Biochemist: The target is the RapZ C-terminal domain-containing protein from the Parcubacteria group.

Target sequence: MKIVLVSFGKRYVEIQGPAFEVDTWLEDPVGKLPDKPGTDPEISEALLKDLGMQAGLEKAKALISEQLEKLKSVSVLVKVVKFYFRCMGGFQRSVVAAEAIGAWLREQGHEVEVIHLTMDLALALKTGSYLEEEKK

Starting minibinder: QKFPDDGNVTESSARYRDKDGNRYRERFIWDKTTKDLYVYEYNFNTGKESEFLIEADSFEEAQAFFKSKVLALQAQPGVTVYGVRPPGASDVN

The two are predicted to dock like this:
């Protein structure tokens, strides 16, 4: 069984169904951070120190563990289980959360794929790289 | 959970009663665009809802999961499965 973790920004994508609302976890305002993606260590280290982020991740781990245990009792082979992580931009908060959960699941021996659905788009829009590319 | 009625999703459902008399509704909602199979369980006695998300590459895989879940429930001692509803007729010709 493969676990797929998907981060996205509410600003760019509408995905139906449940997602971890990572926006609601943070104690400190995100606006203090430089415009770097959540895969950058400067961003991930800063966000992972936030006590609200830590509490949100512990709740997510508990929920994921409960669901994975429940899936063991299903008689049908489940090939892929998914978890969505969202914030407004899909650039930092949900990216960091998905990467942290991915690392935790891999340490347990799970096969994990992490997909940052809107991270590169958000980066391009913030830096103007998308607009510069169009001019050419 | 509310989903658009635009033919992009299919829904199958079942109701069951556990050994303690609690009544549940299972909903299996497959999105053909994302390949997401949403699995919702509602407890009529408590009002609690639980959910998880798996992938089904096709309508046939989503149906296999639904049927196997119903069979697994039917195999549980003291469980009565009722109100099994297959997907809409538009998905079966």

Structural biologist: All structures and binding effects here are computed, and only experiments could confirm them.

Biochemist: Should I prioritize E51D/L53K/E55L? Binder Glu51 contacts target Pro18 and Gln67. Binder Leu53 and Glu55 pair backbones with target Lys82 and Val80, and Glu55 also forms a salt bridge with that lysine.

Structural biologist: No, predicted binding falls sharply, and no reliable pose emerges. Removing an acid and adding a lysine beside target Lys82 probably turns attraction into repulsion where the strands meet.

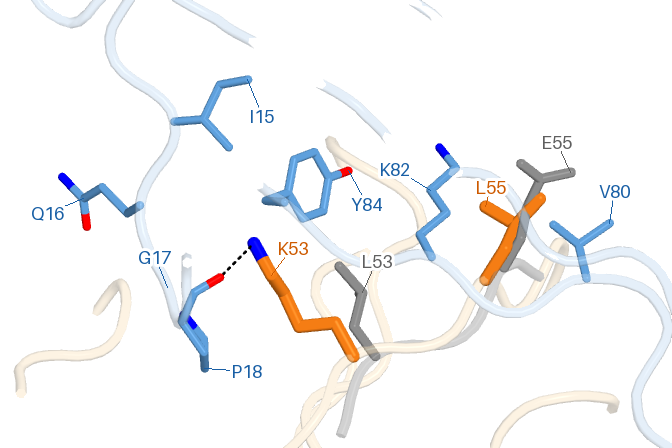
L53K/E55L near target Val80, Lys82 and Tyr84, with old side chains gray, new ones orange and target residues blue. In every panel, a dashed line is a polar contact in that particular model; the description keeps to bonds found in a majority of the models.

Biochemist: Does D36E/I54K/F65E/S68K make a better or worse binder in the predictions? Binder Asp36 contacts target Lys82 and Tyr84, while binder Ile54, Phe65 and Ser68 together cover target Val74, Val76, Val78 and Val81.

Structural biologist: A far worse one, as modelled, with no settled placement. Three new charges face a valine patch, which likely cannot repay the cost of stripping away their water.

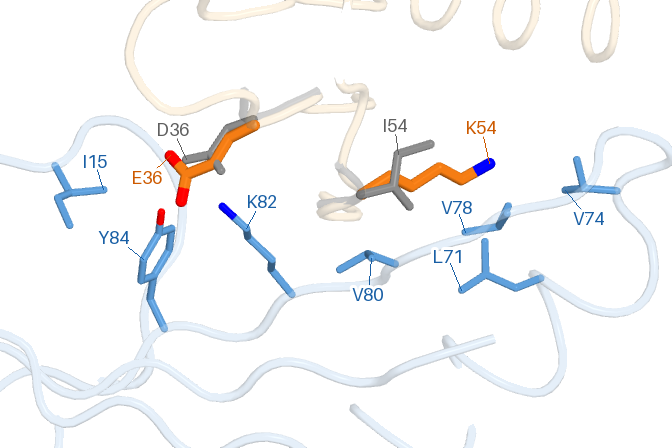
I54K/D36E overlaid on the parent's pose, near target Val78, Lys82 and Tyr84.

Biochemist: Is it expected to bind better with F52I/F65V/S68A? Binder Phe52 rests on target Gln67 and Leu71, and the other two lie against the valine patch.

Structural biologist: Yes, it is predicted to bind better and becomes the parent, the design we build on. Binder Ile52 adds target Lys70 to its contacts, and binder Val65 meets target Val74 and Leu77, which binder Ala68 grazes. Binder Glu41 gains a salt bridge and Ser50 a hydrogen bond, both to target Lys70, although binder Thr34 and Asp36 lose target Lys82 and Tyr84, respectively. Smaller side chains may let the binder settle against the target helix, but no single replacement can take the credit.

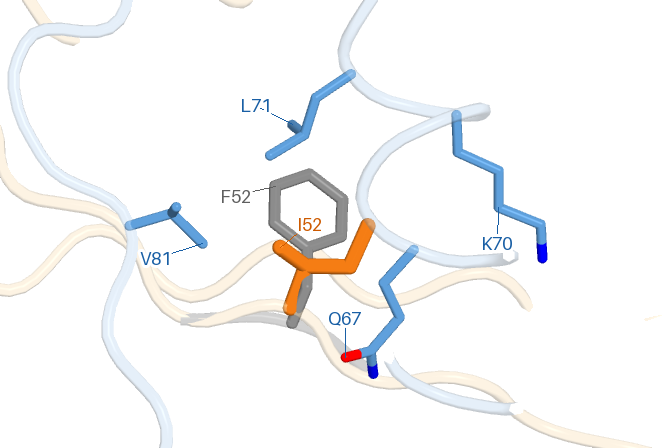
F52I beside target Gln67, Lys70 and Leu71.

Biochemist: Is E51N/I52F worth prioritizing? Binder Glu51 touches target Pro18 and hydrogen-bonds through its backbone to target Gln67, while binder Ile52 lies on that helix.

Structural biologist: No, expected binding drops steeply, and the pose is uncertain. Phenylalanine was accommodated in the starting design, so either it suits this parent less or losing the glutamate is costly.

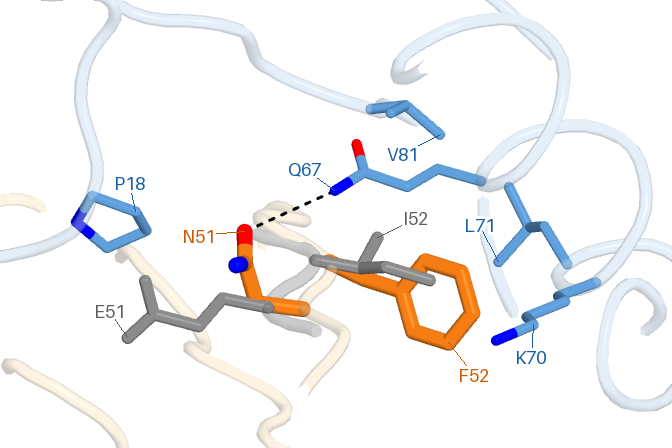
I52F/E51N near target Pro18, Gln67 and Leu71.

Biochemist: Is the binder predicted to be better or worse with P4E/D36R/E41L/E51K? Its Pro4 has no stable contact now, Asp36 and Glu41 pair with target Lys82 and Lys70, and its Glu51 meets target Pro18.

Structural biologist: Much worse in the predictions, without a dependable complex. Both salt bridges lose their acids, and the added positive charges may repel this lysine-rich surface.

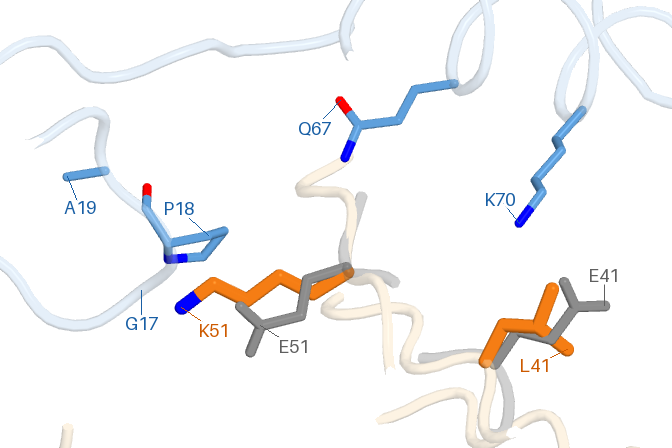
E51K/E41L overlaid on the parent's pose, near target Pro18, Gln67 and Lys70.

Biochemist: Does I52S/L53F/E55R/K69E improve predicted binding? Binder Ile52 contacts the target helix, Leu53 and Glu55 pair with the target strand, and binder Lys69 brushes target Lys70, Ser73 and Val74.

Structural biologist: No, modelled binding is far worse, with no clear docking arrangement. Serine probably gives up hydrophobic packing on target Leu71, while arginine puts positive charge beside target Lys82.

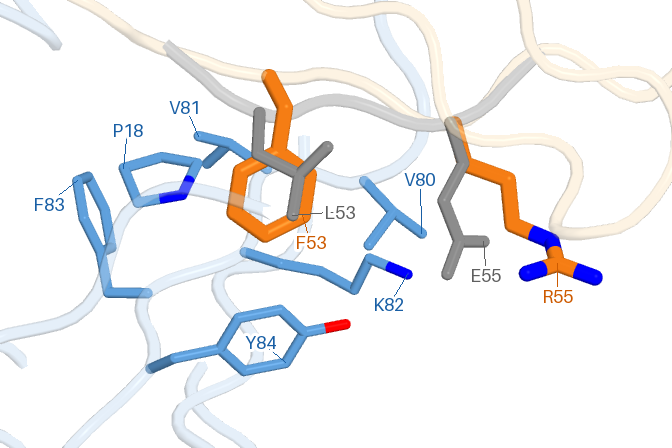
L53F/E55R overlaid on the parent's pose, near target Val80, Lys82 and Tyr84.

Biochemist: Should E51M/A64F be a priority? Binder Glu51 sits against target Pro18 and Gln67, and binder Ala64 just reaches target Leu77.

Structural biologist: No, computed binding falls a long way, and the placement is unresolved. Phenylalanine may crowd target Leu77, or the glutamate may matter, as every step replacing it has fared badly. Neither change is isolated.

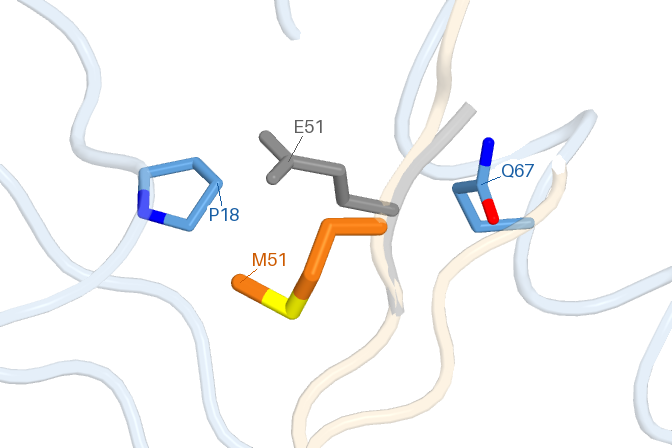
E51M beside target Pro18 and Gln67.

Biochemist: Is L53W/A68N expected to give a better or worse binder? Binder Leu53 lies across target Lys82 and Tyr84, and binder Ala68 skims target Val74 and Leu77.

Structural biologist: A much worse one is predicted, lacking a trustworthy pose. Tryptophan may be too bulky for the paired strands, and asparagine brings a polar amide to a hydrophobic spot.

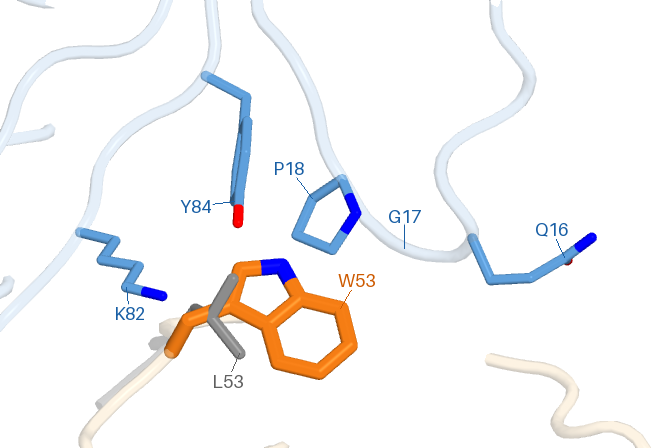
L53W near target Pro18, Lys82 and Tyr84.

Biochemist: Does computed binding improve with K2Y/F3I/A14V/V39I? None of these binder residues holds a consistent target contact in the parent.

Structural biologist: Yes, predicted binding improves, and this becomes the parent. Binder Tyr2 now lies against target Gln16 and Gly17, and binder Ile39 lightly touches target Leu71. Binder Ile3 and Val14 make no lasting contact. The aromatic ring may extend the interface onto the target loop, though the other replacements could help through the binder's own fold.

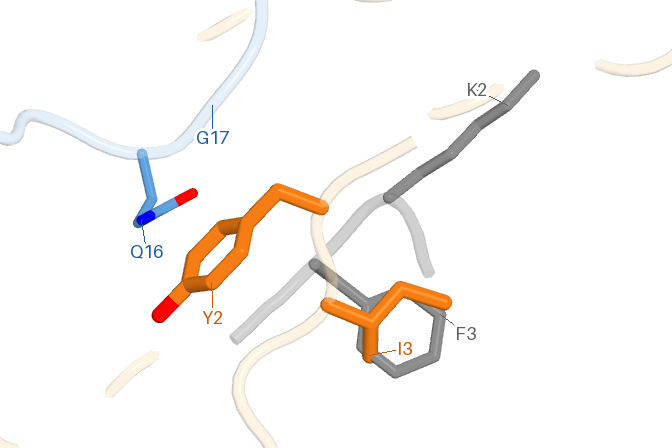
K2Y/F3I near target Gln16 and Gly17.

Biochemist: Should I favor making D36E/I54L/E55M? Binder Asp36 and Glu55 both form salt bridges with target Lys82, and binder Ile54 nestles among target Leu71, Val78 and Val81.

Structural biologist: No, expected binding falls. Binder Glu36 keeps its bridge and adds a hydrogen bond to target Tyr84, while binder Leu54 keeps the same partners. Binder Met55 retains the backbone pairing and packing but cannot form the salt bridge, and binder Val65 loses target Val74. The missing charge is a plausible cause, though altered packing could contribute.

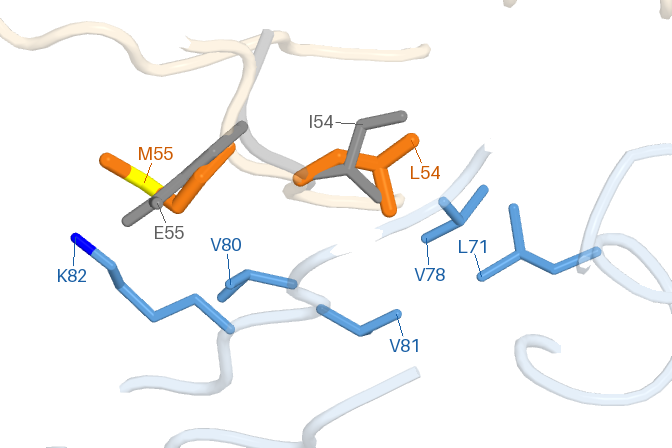
I54L/E55M near target Leu71, Val78, Val81 and Lys82.

Biochemist: Is E61H/A64G better or worse, as modelled? Binder Glu61 forms a salt bridge with target Lys79, and binder Ala64 grazes target Leu77.

Structural biologist: Neither; it is predicted to be comparable, so the parent stays. Binder His61 hydrogen-bonds to the backbone of target Leu77, which binder Gly64 still grazes. The new bond may offset the lost bridge.

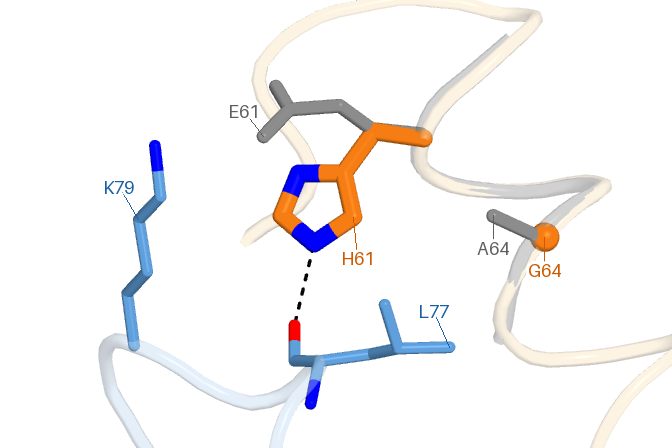
E61H/A64G beside target Leu77 and Lys79.

Biochemist: Is predicted binding better with Y2K/I52E/E55R? Binder Tyr2 covers target Gln16 and Gly17, binder Ile52 meets target Gln67 and Leu71, and binder Glu55 bridges to target Lys82.

Structural biologist: No, it is computed to be far worse, with no convincing pose. The likely costs are losing the ring, placing a carboxylate against a leucine and reversing the charge beside target Lys82.

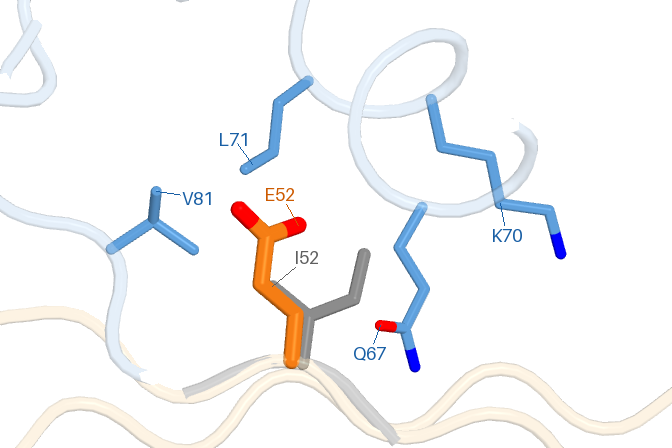
I52E overlaid on the parent's pose, near target Gln67, Lys70 and Leu71.

Biochemist: Would you prioritize I54T/E55I/K69I? Binder Ile54 occupies the hydrophobic patch around target Val78, binder Glu55 engages target Val80 and Lys82, and binder Lys69 now leans on target Val74.

Structural biologist: No, predicted binding falls sharply, leaving the contacts undefined. Threonine offers that patch less nonpolar surface, and losing the neighboring acid probably compounds the damage.

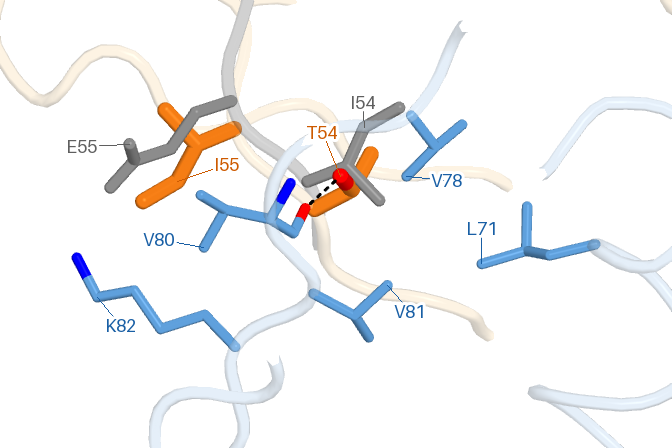
I54T/E55I near target Leu71, Val78, Val80 and Lys82.

Biochemist: Is I39Y/Y40I/A64Y/A72M expected to make the binder better or worse? Its Ile39, Tyr40, Ala64 and Ala72 only brush target Leu71, Pro18, Leu77 and Ser73, respectively.

Structural biologist: Far worse, as modelled. Binder Tyr39 packs against target Leu71, binder Met72 and Lys69 engage target Ser73, and binder Val65 gains target Leu77 and Val78. Binder Tyr64 remains marginal, while binder Ile40 and Tyr38 lose target Pro18. Uncovering that proline may hurt, but the contacts alone don't explain so large a drop.

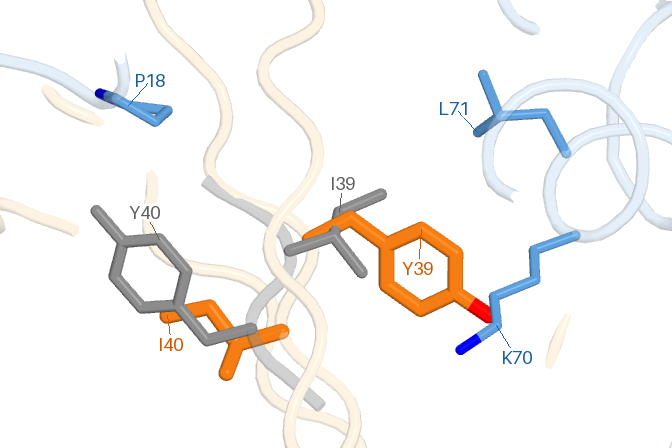
I39Y/Y40I near target Pro18, Lys70 and Leu71.

Biochemist: Does modelled binding improve with D6S/L71A? Asp6 is in a binder loop and the binder's own Leu71 is in its helix, neither in steady contact with the target.

Structural biologist: Yes, better binding is predicted, making this the parent. Binder Ser6 and Ala71 have no stable target partners either, so direct contacts don't explain the gain. An effect on the binder's conformation is possible.

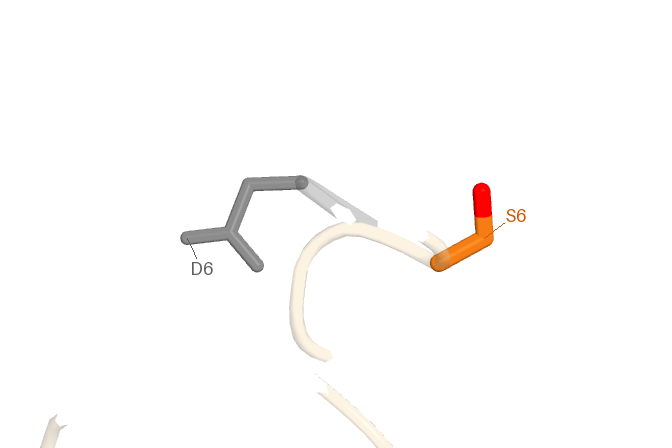
D6S with the old binder overlaid on the new pose, and no target residue near enough to draw.

Biochemist: Should I prioritize E41T/D57W/A68Y/K69Y? Binder Glu41 and Asp57 form salt bridges with target Lys70 and Lys79. Binder Ala68 skims target Val74 and Leu77, and binder Lys69 rests on that valine.

Structural biologist: No, computed binding drops steeply. Binder Thr41 hydrogen-bonds to target Lys70, which gains a bridge from binder Glu26, but binder Trp57 finds no steady partner. Both tyrosines contact target Val74, and binder Tyr68 also meets target Leu77. That packing apparently cannot make up for the two original salt bridges, or the rings themselves fit poorly.

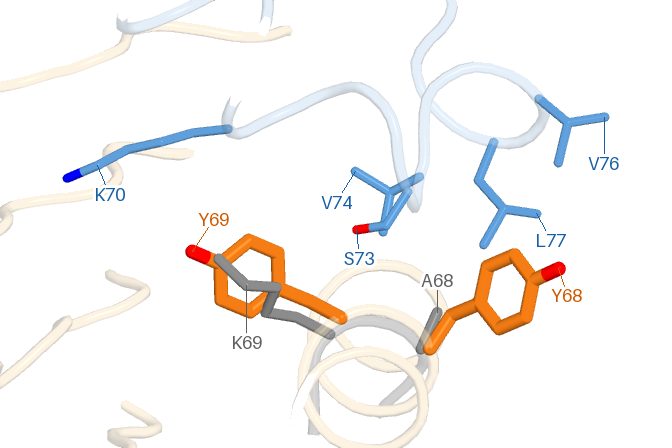
K69Y/A68Y near target Lys70, Val74 and Leu77.

Biochemist: Is I54F/A64Y/K69S computed to be a better or worse binder? Binder Ile54 contacts target Leu71, Val78 and Val81, binder Ala64 grazes target Leu77, and binder Lys69 touches target Val74.

Structural biologist: A far worse one by prediction, with no reliable pose. Two aromatic rings may overfill the hydrophobic interface, while serine is probably too short to reach target Val74.

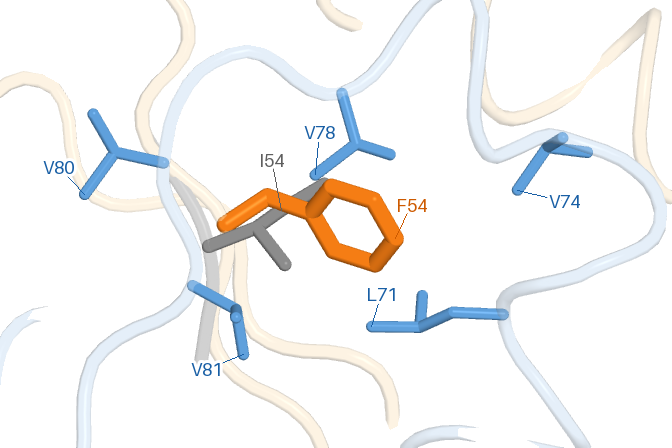
I54F overlaid on the parent's pose, near target Leu71, Val78 and Val81.

Biochemist: Which design is best overall?

Structural biologist: The one carrying F52I/F65V/S68A, K2Y/F3I/A14V/V39I and D6S/L71A. It is predicted to bind far better than the start, with a confidently modelled interface.

Final sequence: QYIPDSGNVTESSVRYRDKDGNRYRERFIWDKTTKDLYIYEYNFNTGKESEILIEADSFEEAQAVFKAKVAALQAQPGVTVYGVRPPGASDVN

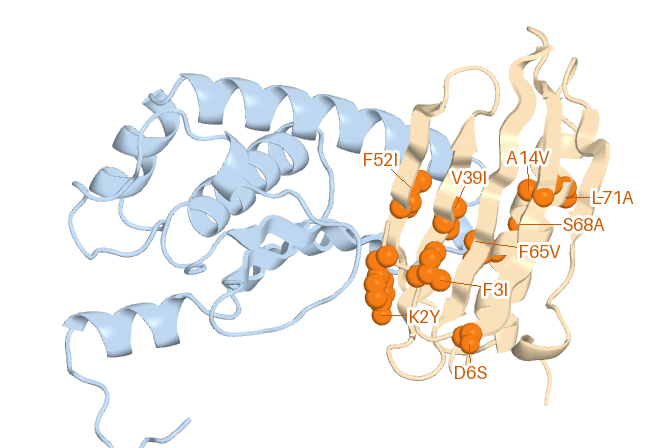
The whole final complex, with the target pale blue, the binder pale orange and side chains that differ from the start as orange spheres.

Biochemist: What does this target want from a binder?

Structural biologist: The predictions favor a binder strand whose Leu53 and Glu55 pair backbones with target Lys82 and Val80. Medium-sized aliphatic side chains, binder Ile52 and Ile54, cover target Leu71, Val78 and Val81. Around that core, acids meet the target's lysines: binder Asp36 and Glu55 at target Lys82, binder Glu41 at target Lys70, and binder Asp57 and the apparently more replaceable Glu61 at target Lys79.

At the edges, the favored design has binder Tyr2 on target Gln16 and Gly17, binder Tyr38 and Glu51 on target Pro18, binder Lys48 paired with target Glu66, and binder Lys69 on target Val74.

The predictions disfavor charged or polar residues at binder positions 52 and 54, positive charge near target Lys82, and bulky rings at binder positions 53, 54, 64 and 68. Every step combines replacements, so these preferences for individual positions remain inferences.